User: The target is thiopurine S-methyltransferase: MNKDFWSLRYQKGNTGWDIGNISTPLKEYIDHLHKKELKILIPGAGNSYEAEYLFEKGFKNIWICDIAKEPIENFKKRLPEFPESQILNRDFFELKDQFDLILEQTFFCALPVNFRENYAKKVFELLKVNGKISGVLFDFPLTPDGPPFGGSKEEYLAYFSPYFKINTFERCYNSINPRQGKELFFNFSKK

The starting minibinder, 64 residues long, is: MVTLEELKKMSVEEARAEIAKLTQKEHEKLFNRLAKEGMKFPKLVLLFASKYKRFMKKEDREQQ

Co-folded model of the target and the binder:
């Protein structure tokens, strides 16, 4: 894909809809990131349209993690120039590394509730000093059946506030898909 | 269709291949049962979580 194709899409105001299922709040957060050298992890990346978007924006130090092979192979087909050394076909909970930023969309909600405390602890371990986690969480009642496994702002704060300073944690009003009114945008800093 | 008891005995690679074959309905049924066992099978849970994301992204892109 040449440079002019992507430049034209941005100039015409093409949105996250053209970038697959990246959430609008998360796309807007990424649009305001200026330091292209940030070491960024996307856990449980799936087909990782977030990583593709970051790559288009000139970020070079993007790391994706998924225990499954199929989504990784699909991602490689879409973006063959992405560095293979930054694709981790690994268990997220076994990673040993440190990142400036972790971007979360749809991985947390895919995990059963009893994984949530370990998720928060692992994110804390994986962040550098002053590192941040940012993304979206679902704001709908937790049900016995999932995924997605829901929750509330209060429940999420119980998992994260022991480890993180809460910079932003608000309901998204700029979601334009079936998720409108059901997503919380968050940005937390490692304490 | 593979059973949850069979999946629990497989290597990660073998389970990966079997889970990839599941329909959305089969996946939901097995994952809901697996989720009740908590942290006993963490890698198997992660494989199911990864597959779930593909189903959700497909639904979000109904125009394909």

Where do they meet?

Advisor: All structures and binding outcomes here are computed, not measured. The binder's fourth helix supplies most of the interface. Its Val45, Leu46 and Ala49 cover a hydrophobic target patch that includes Phe93, Phe107, Ala110, Pro112 and Phe115. Its second helix meets the target around Lys69, and its third lies against Pro112 and the loop carrying Pro147.

User: First round, true or false: the binder mutation Val45Phe would boost affinity.

Advisor: False; predicted affinity drops sharply. Val45 rests against the target's Pro112 and Phe115, and with phenylalanine no reliable binding pose emerges. The ring is probably too large for that space.

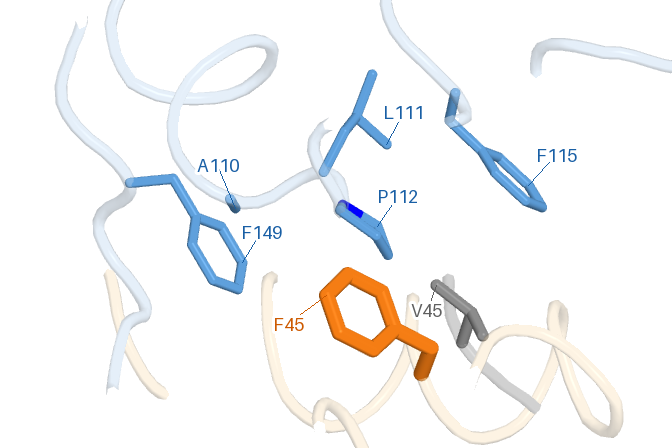
Val45Phe beside target Pro112 and Phe115, with the old side chain gray, the new one orange and target residues blue. Each close-up shows one of several predicted models, with close polar atoms joined by dashes; the discussion ignores those that don't recur across predictions.

User: Is binding impaired by Met39Ser with Leu46Tyr?

Advisor: Yes, severely, in the prediction. Met39, in a binder loop, touches target Asn114 and Phe115, while Leu46 sits among target Ile67, Asp91, Phe93 and Phe107. The variant cannot be placed with confidence. Serine offers less packing surface and tyrosine may crowd the patch, so either could be responsible.

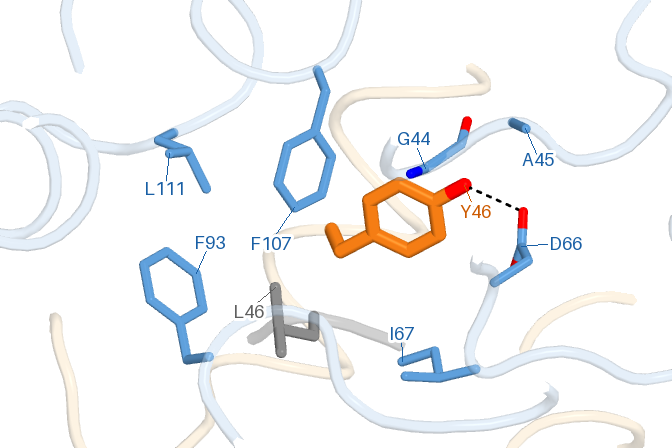
Leu46Tyr among target Ile67, Phe93 and Phe107.

User: Quick sanity check on Ala35Leu with Leu46Ile: gain, loss, or wash?

Advisor: A large predicted loss, again without a dependable pose. Ala35, on the third helix, lies against target Pro112, where leucine may not fit. Isoleucine keeps position 46 hydrophobic but branches closer to the backbone. The two effects can't be separated.

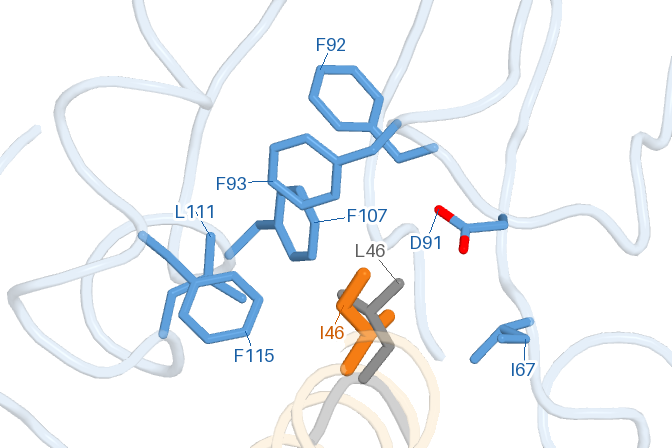
Leu46Ile, laid onto the earlier pose, near target Ile67, Phe93 and Phe107.

User: Is the Ala49Phe variant a weaker or stronger partner?

Advisor: Weaker, it appears from the model. Ala49's methyl group meets target Ala110, and the variant has no convincing placement. An aromatic ring probably obstructs the helix's close approach. The starting design remains the current lead.

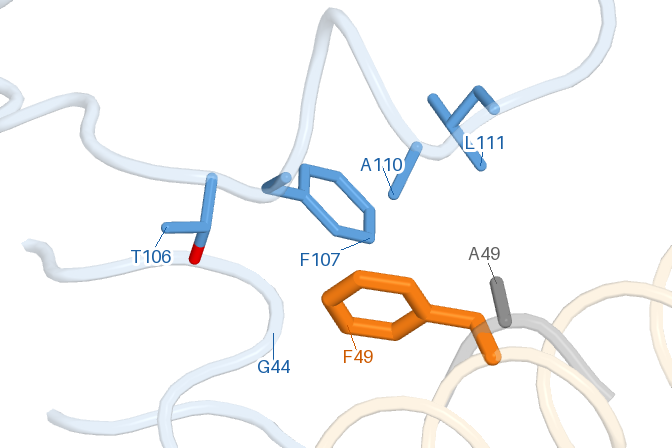
Ala49Phe near target Thr106, Phe107 and Ala110.

User: Tell me whether Arg16Asp affects binding.

Advisor: It seems to: predicted binding improves greatly, making this the current lead. Arg16, on the second helix, hydrogen-bonds to the backbone of target Ile67 but puts a positive charge beside target Lys69. Aspartate keeps the contact with target Ala68 and bonds to Lys69's backbone. Relief of charge repulsion is the likely benefit. The binder also shifts, bringing its Val12 onto target Ile67 while its Tyr52 loses some packing.

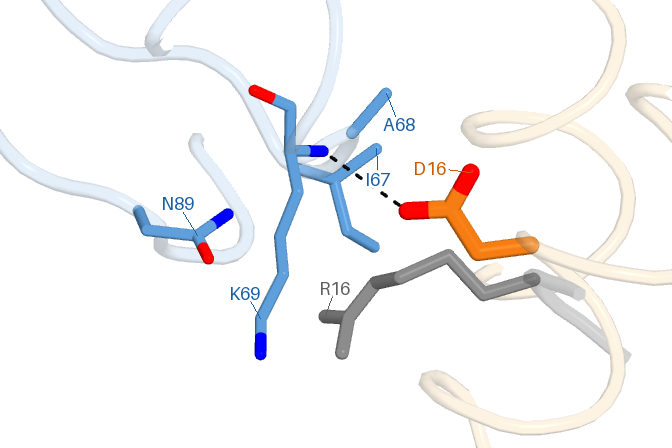
Arg16Asp beside target Ile67, Ala68 and Lys69.

User: True or false: adding Met56Leu and Glu62Tyr would raise affinity.

Advisor: False; computed affinity falls steeply. In the current lead, neither fourth-helix residue touches the target consistently. The pose moves and Leu56 reaches target Trp17, while Tyr62 finds no lasting partner. These contacts don't explain the loss.

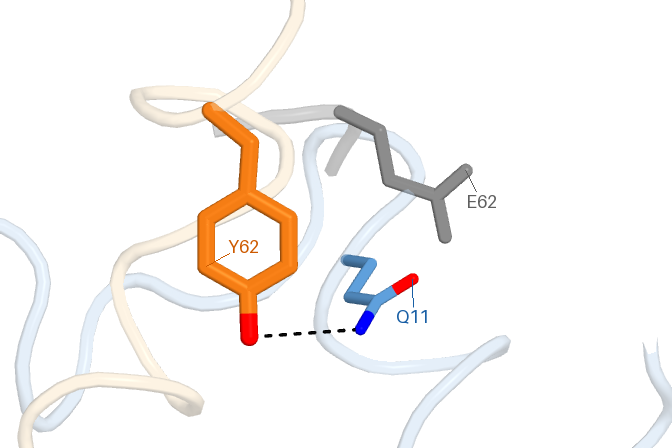
Glu62Tyr near target Gln11, with the old binder laid onto the new pose.

User: Is binding impaired by Met56Gln alone?

Advisor: No, it's predicted to be preserved, and the current lead stays. Neither side chain holds a steady target contact, which may explain the tolerance. As the pose shifts, binder Tyr52 regains target Ala110 and Pro148, and binder Lys51 leaves target Ala68.

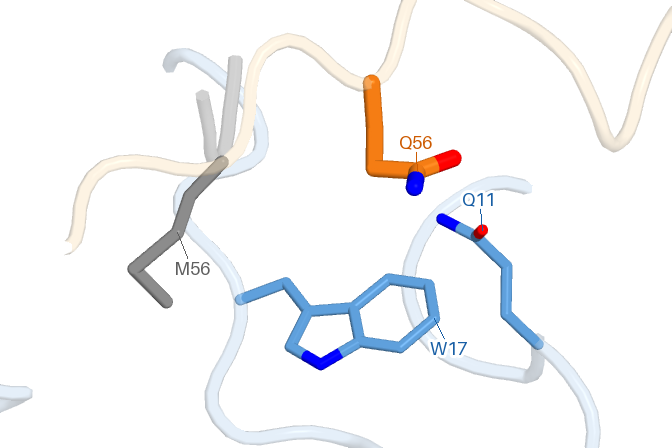
Met56Gln near target Gln11 and Trp17, with the old binder laid onto the new pose.

User: Gln63Phe: gain, loss, or wash?

Advisor: A heavy loss in modelled binding. Gln63, near the binder's C-terminus, leans on target Pro178. Phenylalanine gives that up and only grazes target Trp17 in an altered pose. The ring may fit poorly, though so small a contact change hardly explains so large a drop.

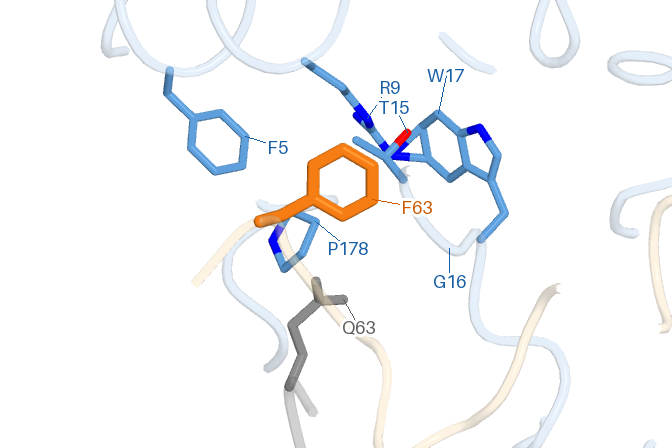
Gln63Phe near target Trp17 and Pro178, with the old binder laid onto the new pose.

User: Does Ser50Trp with Tyr52Phe make a weaker or stronger partner?

Advisor: Weaker, the prediction suggests. In the middle of the fourth helix, Ser50 hydrogen-bonds to target Asp66; tryptophan instead lies against target Ala68, Glu70 and Pro71 as the binder moves. Phe52 keeps tyrosine's contact with target Pro147 and adds Ala110. The lost hydrogen bond may outweigh the new packing, but this round doesn't isolate it.

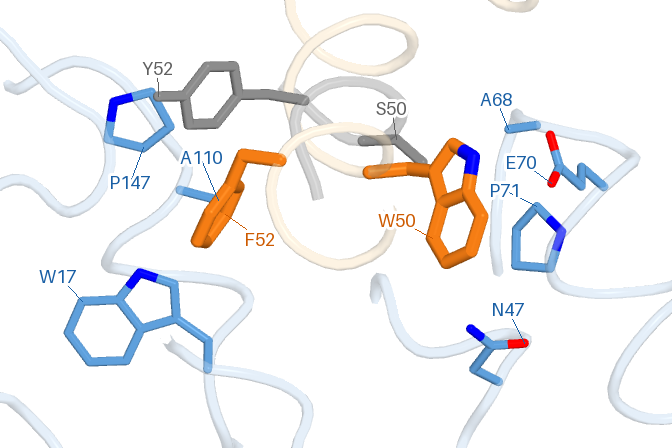
Ser50Trp and Tyr52Phe with target Ala68, Glu70, Pro71, Ala110 and Pro147.

User: Tell me whether Val45Ser with Ala49Leu affects binding.

Advisor: It seems to: predicted binding weakens greatly. Ser45 keeps valine's contact with target Phe115 but loses Pro112. Leu49 reaches beyond target Ala110 to Phe107 and Leu111, and the pose shifts. Serine may cover the hydrophobic patch poorly, or leucine may push the helix out of position.

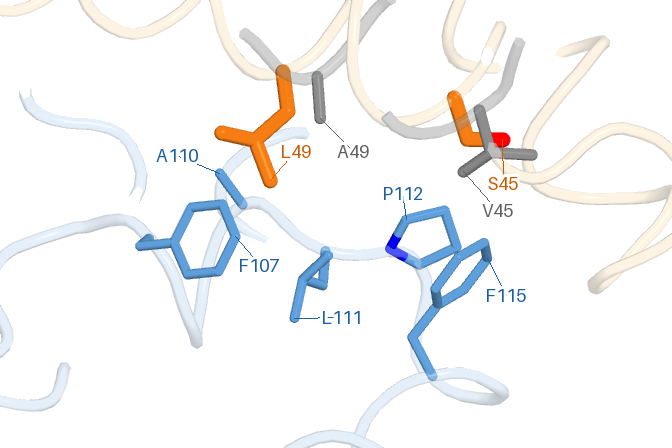
Val45Ser and Ala49Leu against target Phe107, Ala110, Leu111, Pro112 and Phe115.

User: True or false: Ser50Ala with Phe55Ile would boost affinity.

Advisor: False; expected affinity goes down. Without a hydroxyl, Ala50 merely brushes target Asp66 and Ala68. Binder position 55, on the same helix, has no stable contact either way. In the shifted pose, binder Arg54 replaces Lys51 in a salt bridge to target Glu70. The missing hydrogen bond is a plausible cause, though Phe55Ile could contribute.

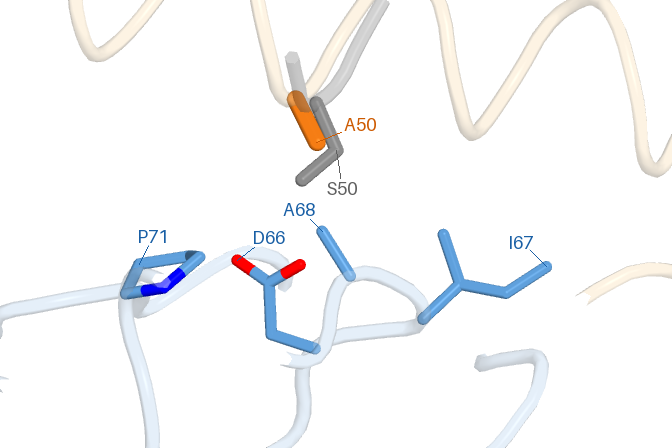
Ser50Ala beside target Asp66 and Ala68.

User: Is binding impaired by Arg54Leu?

Advisor: Not at all; it's predicted to be enhanced, and the mutation joins Arg16Asp in the current lead. Arg54, on the fourth helix, forms a salt bridge with target Glu70 in the starting design but hardly reaches it after Arg16Asp. Leucine settles against target Glu70 and Pro71, whose nonpolar carbons probably suit it. The accompanying shift trades contacts elsewhere: binder Tyr52 and Met56 gain packing, while Phe31, Asn32 and Lys51 lose some.

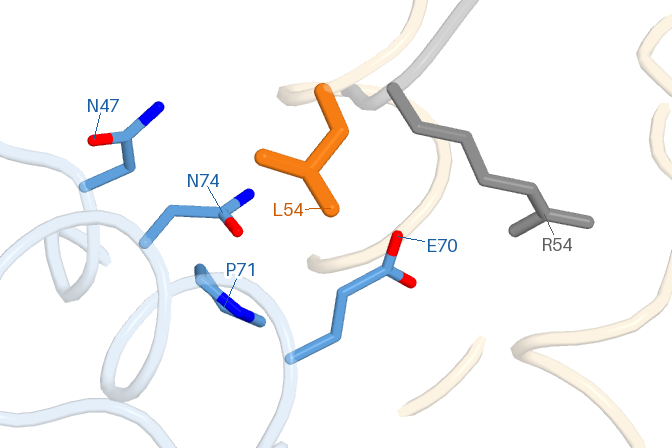
Arg54Leu beside target Glu70 and Pro71.

User: Quick check on Gln63Val: gain, loss, or wash?

Advisor: A predicted wash, so the current lead keeps glutamine. Gln63 now only skims target Pro178. Valine makes fuller contact, but that apparently adds little at the edge of the interface.

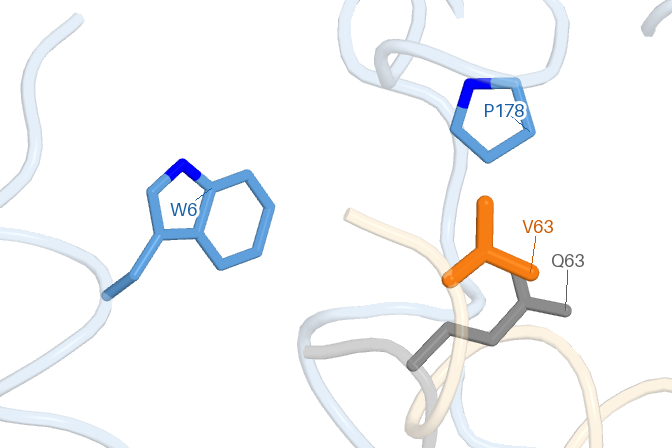
Gln63Val near target Trp6 and Pro178.

User: Is the variant with Phe31Tyr and Lys57Glu a weaker or stronger partner?

Advisor: Stronger, by the prediction, and both mutations enter the current lead. On the third helix, Tyr31 retains phenylalanine's packing against target Pro112 and Pro147 and adds a hydrogen bond to the backbone of Ala110. On the fourth, Glu57 keeps lysine's contacts with target Tyr49 and the Asn47 backbone, loses Asn21, and gains a bond to Asn47's side chain. Nearby, binder Lys53 exchanges a bond to target Thr106 for one to Ala45's backbone. The added hydrogen bonds may explain the gain, but neither mutation can be credited alone.

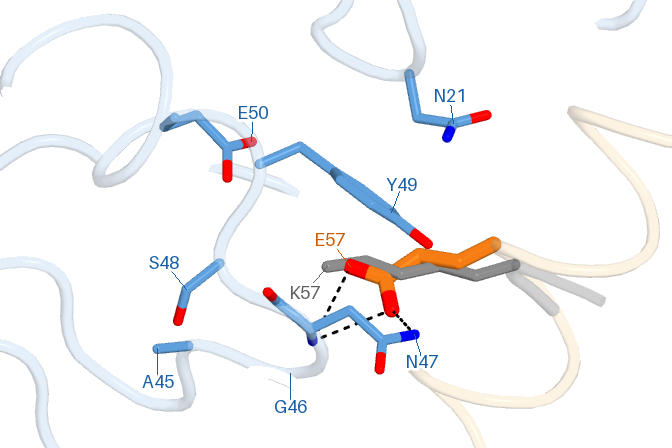
Lys57Glu among target Asn21, Asn47 and Tyr49.

User: Tell me whether Ser50Leu affects binding.

Advisor: It seems to: modelled binding weakens sharply. Leucine touches target Gly44, Asp66 and Phe107 but cannot make serine's hydrogen bond to Asp66, and binder Lys53 loses its bond to target Ala45. This round isolates position 50. Since the tryptophan and alanine variants also lose the Asp66 bond and fare worse, a small hydrogen-bond donor seems to suit this spot.

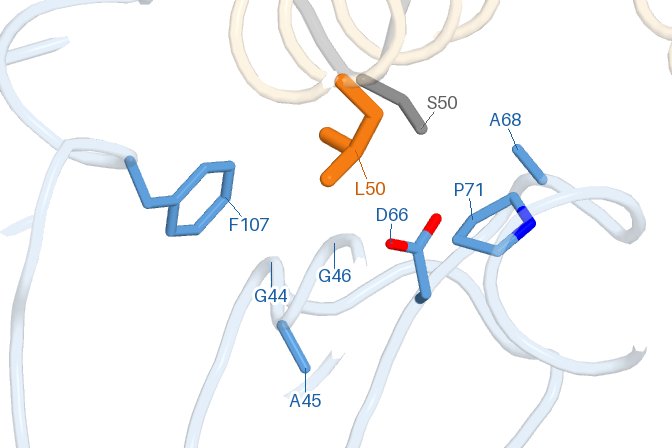
Ser50Leu among target Gly44, Asp66 and Phe107.

User: Which design is best overall?

Advisor: The one carrying Arg16Asp, Phe31Tyr, Arg54Leu and Lys57Glu, which has a confidently modelled interface and is predicted to bind far better than the start.

Its sequence is: MVTLEELKKMSVEEADAEIAKLTQKEHEKLYNRLAKEGMKFPKLVLLFASKYKLFMEKEDREQQ

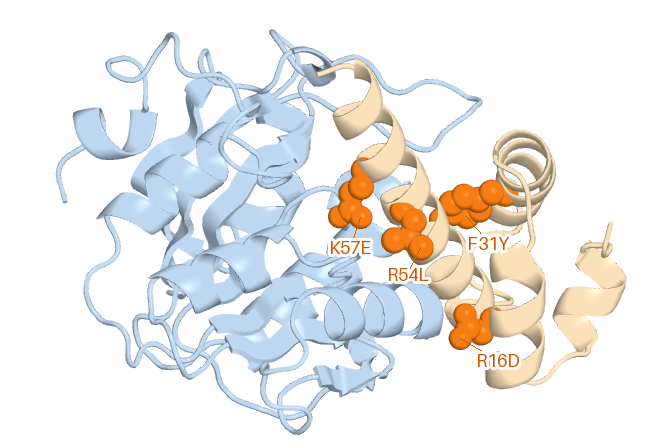
The final complex, with the target pale blue, the binder pale orange and side chains that differ from the start as orange spheres.

User: What does this target want from a binder?

Advisor: The predictions favor a closely fitting hydrophobic core on the fourth helix: valine at 45, leucine at 46 and alanine at 49, facing the target patch around Phe107, Ala110 and Phe115. Beside it they favor serine at 50, bonded to target Asp66, and leucine at 54, against target Glu70 and Pro71.

Around that core, they favor aspartate at 16 near target Lys69 and, as a pair, tyrosine at 31 and glutamate at 57, which hydrogen-bond to target Ala110 and Asn47 respectively. Binder Lys43 forms salt bridges with target Asp91 and Glu94, and binder Lys53 bonds to the target backbone, though no round tests either.

They disfavor a positive charge at binder position 16, bulky rings at 45, 49 or 63, and loss of the hydroxyl at 50. Replacing Leu46 also looks risky, although that evidence comes only from paired mutations.